# Designing a minibinder for a phage gp6-like head-tail connector protein

The target is the phage gp6-like head-tail connector protein from Rhodobacterales.

Target sequence: MRVIEPPALAVSVEAFKRAVHLDGPDDDLLIAELLAAATEVVETAARRALMPRLVAFETPAGRWSRWYLPIAPVIELVEISAPAARLVRGFTEPALERTAAEGAVSLTALCGHEDPARIPRGLCQAVILLAKEWHDAGIGPVESAPPLSFGIQRLIRQARYARPMVSE

Starting binder: DDERLFRTLKIVMRLIRANPDNPEYRKAAYKLLRRIPSEELRYRFLEIAEDYDDEEARAILRRIYEEVEND

Folding the sequences together gives this model.
Amino acid sequence: MRVIEPPALAVSVEAFKRAVHLDGPDDDLLIAELLAAATEVVETAARRALMPRLVAFETPAGRWSRWYLPIAPVIELVEISAPAARLVRGFTEPALERTAAEGAVSLTALCGHEDPARIPRGLCQAVILLAKEWHDAGIGPVESAPPLSFGIQRLIRQARYARPMVSE
Amino acid sequence: DDERLFRTLKIVMRLIRANPDNPEYRKAAYKLLRRIPSEELRYRFLEIAEDYDDEEARAILRRIYEEVEND
Repeated sequence: MRVIEPPALAVSVEAFKRAVHLDGPDDDLLIAELLAAATEVVETAARRALMPRLVAFETPAGRWSRWYLPIAPVIELVEISAPAARLVRGFTEPALERTAAEGAVSLTALCGHEDPARIPRGLCQAVILLAKEWHDAGIGPVESAPPLSFGIQRLIRQARYARPMVSE
Repeated sequence: DDERLFRTLKIVMRLIRANPDNPEYRKAAYKLLRRIPSEELRYRFLEIAEDYDDEEARAILRRIYEEVEND
């Protein structure tokens, strides 16, 4: 899958500063960079898109009647190369379904949470904790990629999209 | 169904406003508008356009709407 453009931040700079008790604007640009990087790490680990973005996908070739998308939630199909295929269970276990068809399907979909209030709070907390860890250490998100702490991993696991492995 | 498409369009329009140099969001809005029946689109278009305070976003949406109507 390919994300067409980076999404907005699910955790704002101001929300982060309140959560970690920071005042003033001196670190705002750094915090925004840390939040963007932490969000990407959490989204990848959870297989969840927090804020909306356009994503391009290509399915396997061959004969399948149901193909589960690798990221959740999916709000809506925007374009699809096989218009008879349809999106089902977009919020929970997004899948394309089709009948009596063969070949790869190319599509673009809007992925993420339609309503920000439905974003799992544990994932927002994981973003905050990871960005705080980096900010406290005084290191950039790219120079060091230490393992996620057990607490962050637990938050992610509780909200992780468990993509079904079997196409039907 | 049409209601879900309109909600999706609102999200895509926010993405257009946030990313004015990326044509992919404008293309997505065009494709979504084409999926709405012409009579319902015409009925609902003024309502959707009036929700926008941003003259640039409203102008972009109107131009996409006109492209759909002329097809």

Every structure and outcome here is computed, so each is plausible but unconfirmed by measurement.

## The first two helices and their loop

What happens with alanine in place of the binder's loop residue Asn19 and glutamine in place of Tyr25 in helix 2?

Result: Predicted binding is weaker than for the parent, the best design so far. Both original residues touch target Glu5, and Tyr25 also meets target Leu54. The variant has no reliable placement, perhaps for want of the broad ring.

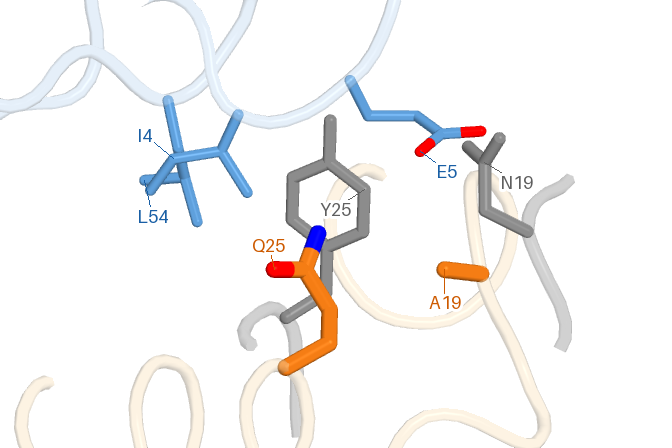
Gln25 and Ala19 overlaid on the parent's pose near target Ile4, Glu5 and Leu54, with old side chains gray, new ones orange and target residues blue. In every panel, a dashed line is a polar contact in that particular model; the text follows the consensus of the predictions, so the two can differ.

What about glutamine in place of Thr8 in helix 1, with glutamate in place of Arg35 in helix 2?

Result: The variant is predicted to bind more weakly. Thr8 rests against target Glu76, while Arg35 salt-bridges that glutamate and hydrogen-bonds to the target's Leu77 backbone. No dependable pose emerges, and charge repulsion is a likely contributor.

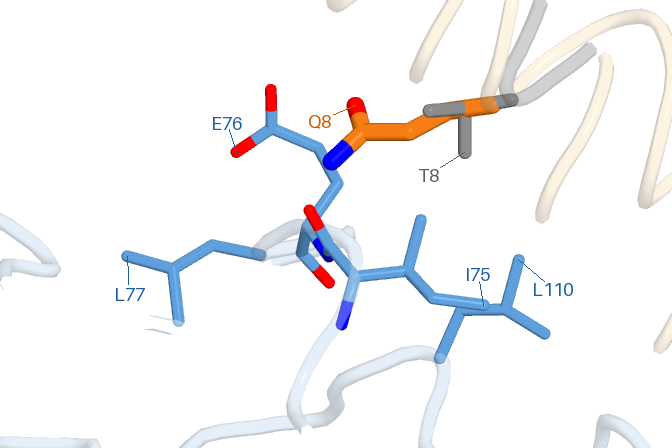
Gln8 overlaid near target Ile75, Glu76 and Leu77.

How does leucine in place of Thr8 fare, with alanine in place of loop residue Asn22?

Result: Predicted binding is essentially unchanged, so the parent stays. Leu8 still touches target Glu76 and reaches Glu114, which Arg4 now also salt-bridges. Ala22 gives up the hydrogen bond to target Glu5, Ile11 leaves target Leu110, and Lys31 loses its salt bridge to target Glu79. Gains and losses may cancel.

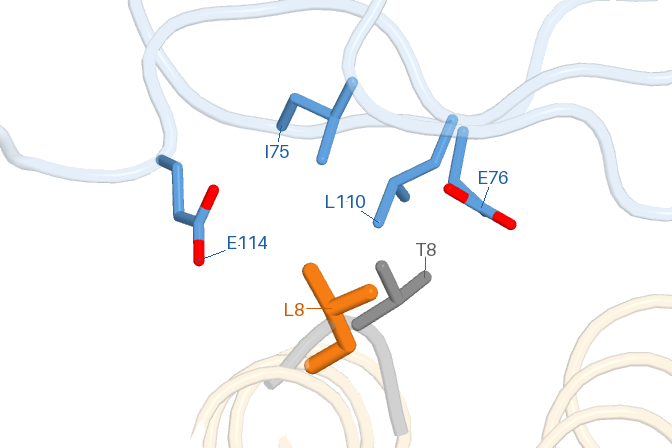
Leu8 near target Glu76 and Glu114.

Within helix 2, what follows from alanine in place of Tyr25 and valine in place of Ala28?

Result: Predicted binding weakens, and the pose becomes uncertain. Ala28 sits against target Leu54 and Val78, where a branched side chain may not fit, while alanine cannot cover the surface that Tyr25 does.

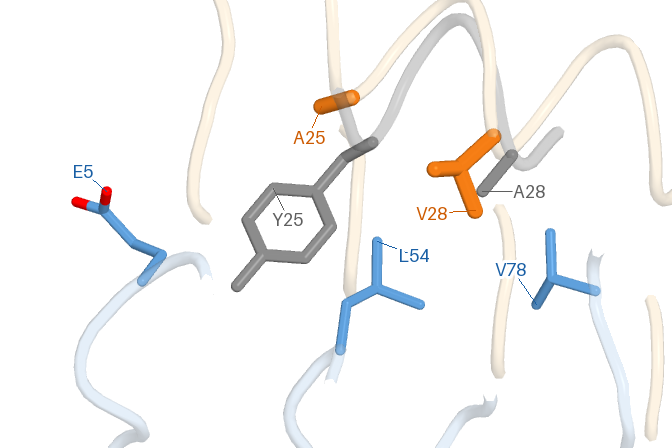
Val28 and Ala25 overlaid near target Glu5, Leu54 and Val78.

Suppose there is arginine in place of Tyr25 and methionine in place of Arg35?

Result: Weaker binding is predicted, with no settled placement. Arginine could in principle pair with target Glu5, but methionine can reproduce neither Arg35's salt bridge nor its backbone hydrogen bond.

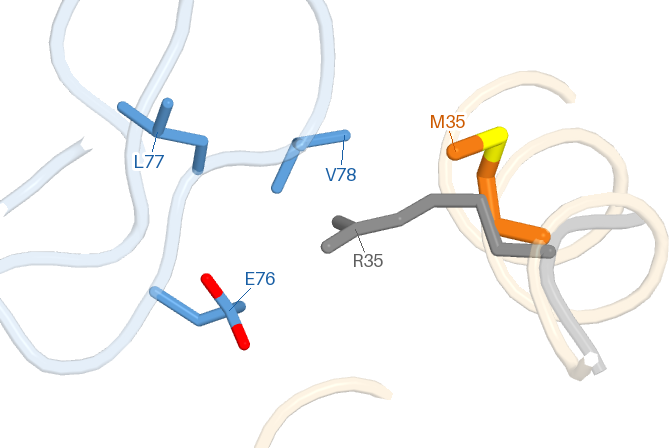
Met35 overlaid near target Glu76, Leu77 and Val78.

What does histidine in place of Arg7 in helix 1 do, alongside glutamate in place of Arg35?

Result: This variant's predicted binding is weaker and its position unclear. In the parent, Arg7 salt-bridges target Glu114. Histidine is shorter and mostly neutral, so the variant probably forfeits charge pairing on both helices.

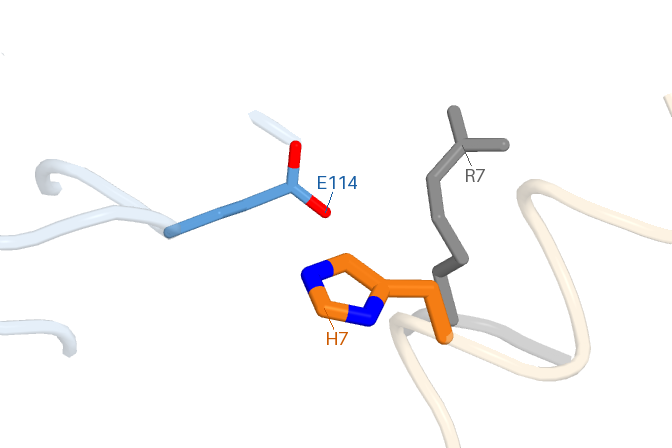
His7 with target Glu114.

What about tyrosine in place of Arg7 and glutamate in place of Thr8?

Result: Binding is predicted to be weaker, and the model cannot place the binder reliably. The mutations remove the positive partner of target Glu114 and add an acid beside target Glu76, either of which could hurt.

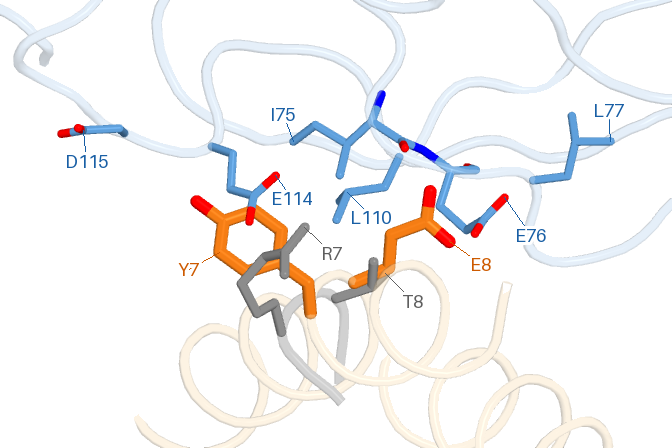
Glu8 and Tyr7 overlaid near target Glu76 and Glu114.

## Along helix 1

What comes of valine in place of Leu9 and glutamine in place of Ala18?

Result: Predicted binding is stronger, and this variant becomes the parent. Neither original residue touches the target consistently, nor does Val9, and Gln18 only grazes target Ala8. These contacts do little to explain the gain.

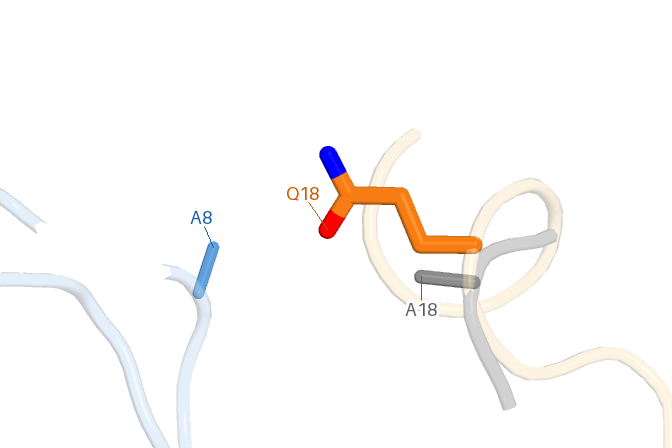
Gln18 near target Ala8.

How does the new parent respond to glutamate in place of Leu5 and methionine in place of Arg7?

Result: Much weaker binding is predicted, with no trustworthy pose. Leu5 lies against target Glu76, so glutamate would bring like charges together, and methionine cannot salt-bridge target Glu114.

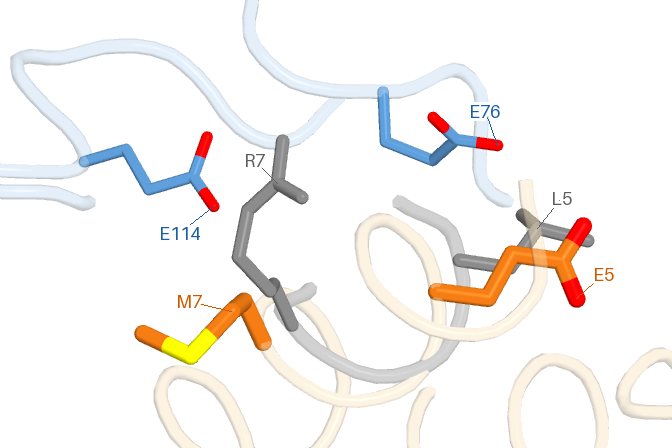
Glu5 and Met7 of the binder with target Glu76 and Glu114.

And with tyrosine in place of Arg4 and glutamine in place of Arg7?

Result: Predicted binding is far weaker. In this parent, Arg4 hydrogen-bonds to the target's Ile75 backbone and Arg7 pairs with target Glu114. The variant finds no clear position, plausibly because neutral side chains suit this acidic surface less well.

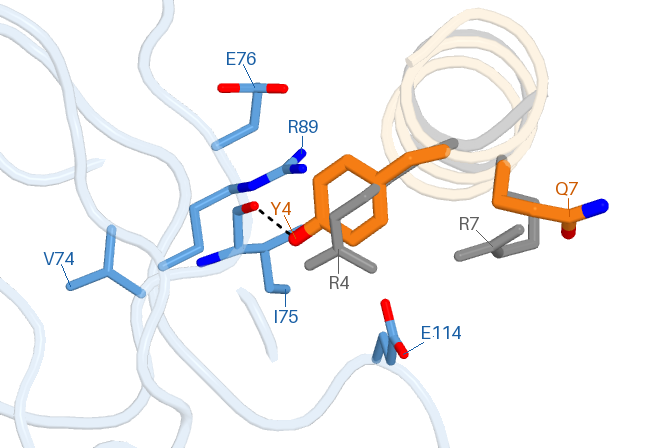
Tyr4 and Gln7 near target Ile75, Glu76 and Glu114.

## Helix 2 and its neighbors

What does proline in place of Lys31 do by itself?

Result: It makes predicted binding much weaker and leaves the pose unresolved. Lys31 lies along target Glu79 and salt-bridges it. Proline lacks both the charge and the backbone NH that a helix relies on, so it may also distort helix 2.

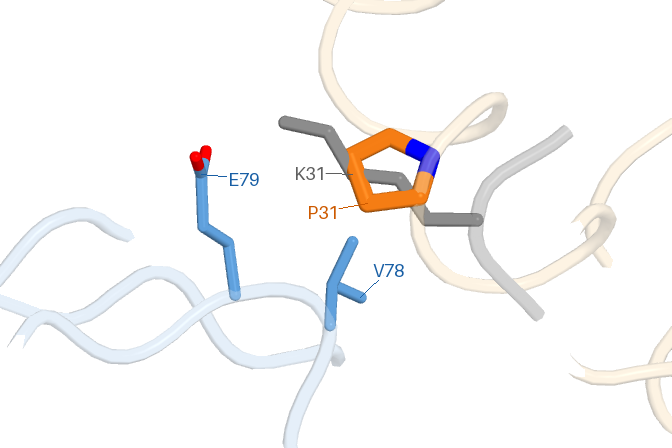
Pro31 overlaid near target Val78 and Glu79.

What happens with tyrosine in place of both Leu5 and Arg35?

Result: The prediction is for weaker binding. Both original residues engage target Glu76, but the binder now sits differently, with Tyr5 brushing target Val78 and Tyr35 against target Ile4 and Leu54. The new packing apparently does not repay the loss of the original arrangement.

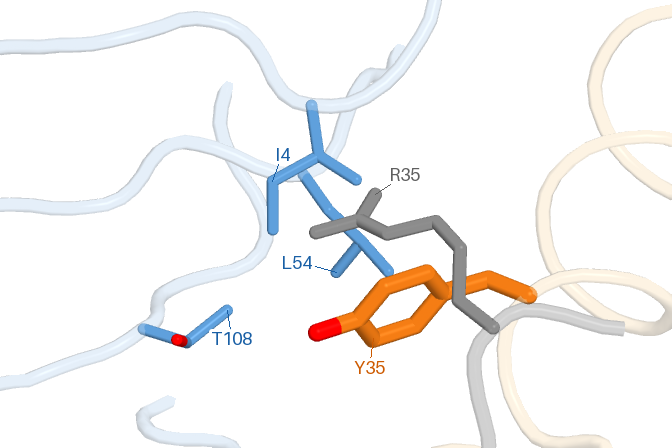
Tyr35 near target Ile4 and Leu54, with the parent overlaid on the new pose.

How about glutamate in place of Tyr25 and tryptophan in place of Leu32?

Result: Predicted binding comes out far weaker, without a credible placement. Glu25 would put an acid near target Glu5, and tryptophan may be too bulky where Leu32 meets target Val78.

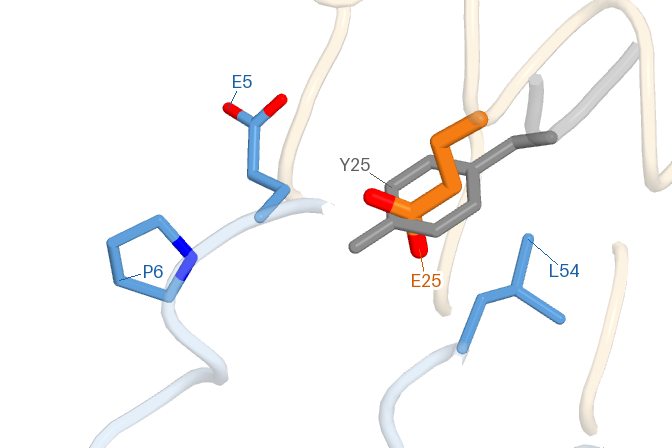
Glu25 overlaid near target Glu5, Pro6 and Leu54.

What changes with serine in place of Asn22, in the loop before helix 2?

Result: Stronger binding is predicted, and Ser22 is carried forward. Serine keeps asparagine's hydrogen bond to target Glu5 and also nestles against that residue. Its shorter side chain may allow a closer fit.

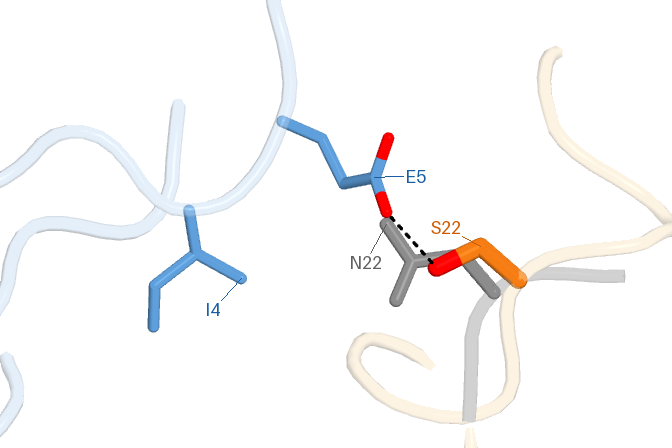
Ser22 near target Ile4 and Glu5.

## Across the helices

What follows from methionine in place of both Val12, in helix 1, and Tyr25?

Result: The variant is predicted to bind far more weakly, and its pose is in doubt. Val12 only skims target Leu110. A longer side chain might crowd that spot, and flexible methionine may poorly mimic the Tyr25 ring against target Glu5 and Leu54.

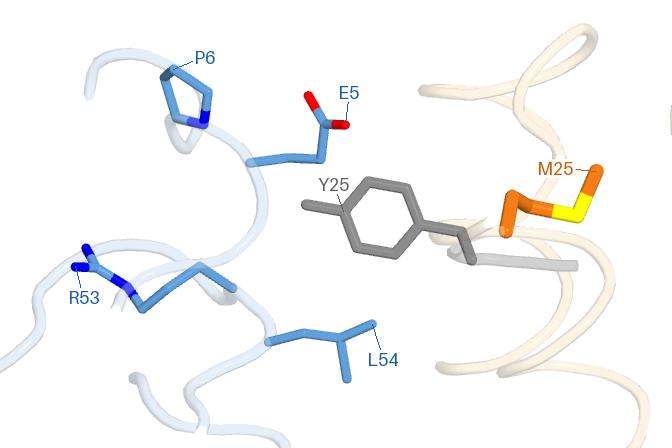
Met25 overlaid near target Glu5 and Leu54.

What about arginine in place of Ser22 and lysine in place of Arg35?

Result: Predicted binding becomes much weaker, with no firm placement. Arginine may be too large where serine meets target Glu5. Lysine keeps the charge but lacks the forked tip that may let Arg35 hold the target's Glu76 and Leu77 backbone together.

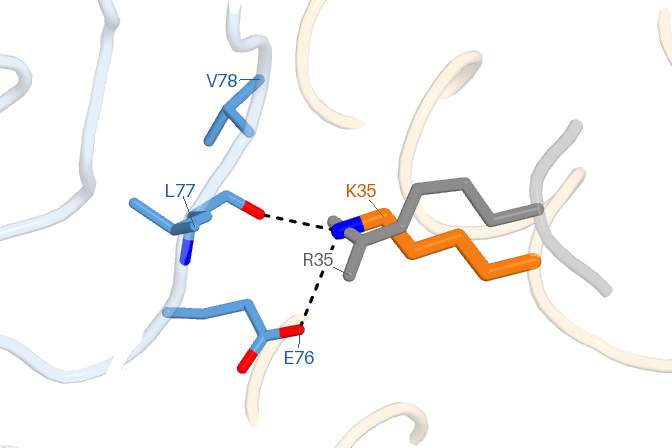
Lys35 near target Glu76, Leu77 and Val78.

How do glutamine in place of Arg4 and asparagine in place of Leu15, both in helix 1, fare?

Result: Far weaker binding is predicted, and no convincing pose is found. Glutamine cannot keep Arg4's salt bridge to target Glu76. Leu15 lightly touches target Pro52 and Leu110, a nonpolar patch that probably suits asparagine poorly.

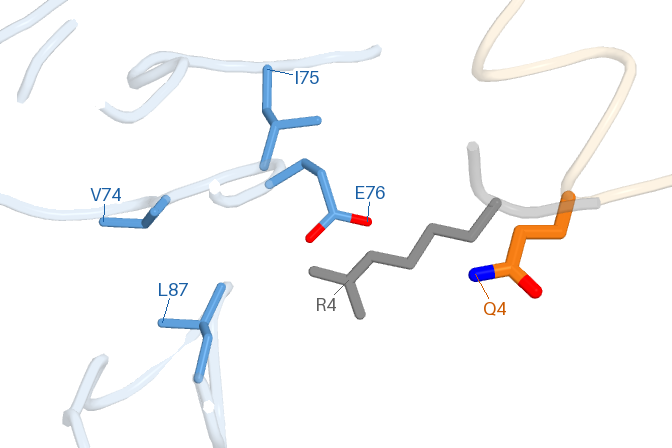
Gln4 overlaid near target Ile75 and Glu76.

What is the effect of lysine in place of Arg17 in helix 1 and arginine in place of Glu47 in helix 3?

Result: Predicted binding is stronger, making this the parent. Neither position holds a lasting target contact before or after, so contacts offer no explanation. A more positive binder might complement the acidic site, but that is conjecture.

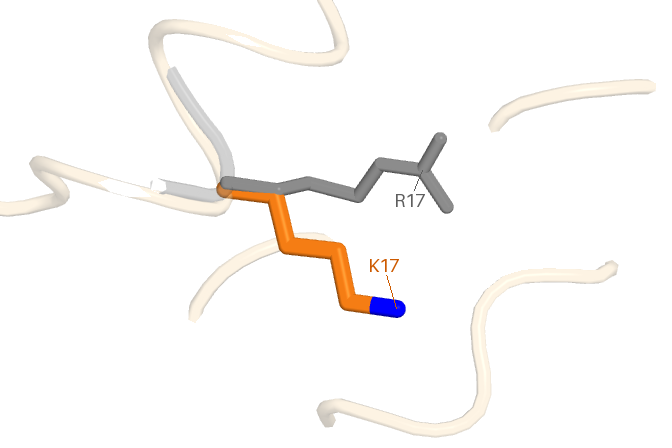
Lys17, with no target residue near enough to draw.

What happens with valine in place of Ile11 in helix 1 and phenylalanine in place of Tyr25?

Result: Predicted binding is much weaker. Ile11 touches target Pro52, Ile75, Leu110 and Glu114, whereas Val11 keeps only Leu110. Phe25 retains target Leu54 but not Glu5. The binder shifts, losing Arg4's hydrogen bond to target Ile75, Ser22's packing against target Glu5 and Leu32's against target Val78. Trimming a methyl and a hydroxyl seems to loosen the whole fit, though their shares cannot be separated.

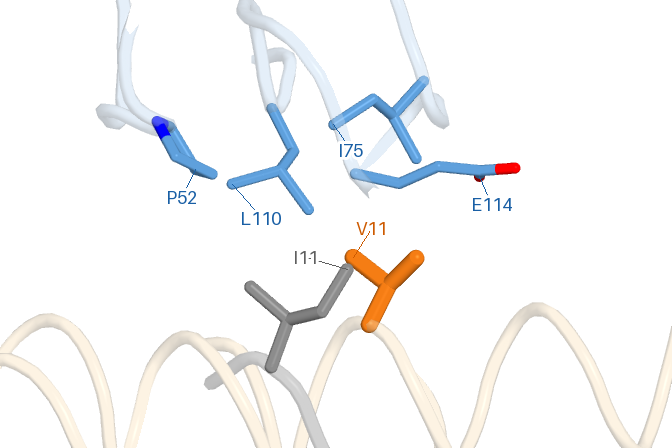
Val11 near target Pro52, Ile75, Leu110 and Glu114.

## The interface as a whole

The best design carries Val9, Lys17, Gln18, Ser22 and Arg47. Its modelled interface is confident, and its predicted binding is far stronger than the starting binder's.

Final binder: DDERLFRTVKIVMRLIKQNPDSPEYRKAAYKLLRRIPSEELRYRFLRIAEDYDDEEARAILRRIYEEVEND

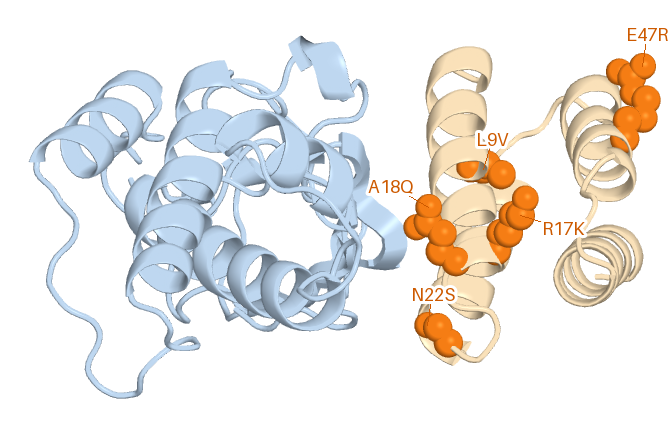
The final complex, with the target pale blue, the binder pale orange and the mutated side chains as orange spheres.

The predictions favor positive side chains facing the target's glutamates: Arg4 and Arg35 at Glu76, Arg7 at Glu114 and Lys31 at Glu79. Arg4 and Arg35 also hydrogen-bond to the target's strand backbone.

They favor close packing too, with Ile11 against target Pro52, Ile75 and Leu110, small Ala28 against target Leu54 and Val78, and Leu32 against target Val78. Leu5 and Thr8 rest on target Glu76, and Glu24 on target Ile4. Target Glu5 is best served by a small hydrogen-bonding serine at binder position 22 and by Tyr25, whose ring also covers target Leu54.

The predictions argue against acids facing the target's glutamates, proline within helix 2, and replacing Tyr25 or the interface arginines. Most of this evidence comes from paired mutations, so individual contributions remain uncertain. Positions with little or no target contact are also worth varying, even when the reason for a gain is unclear.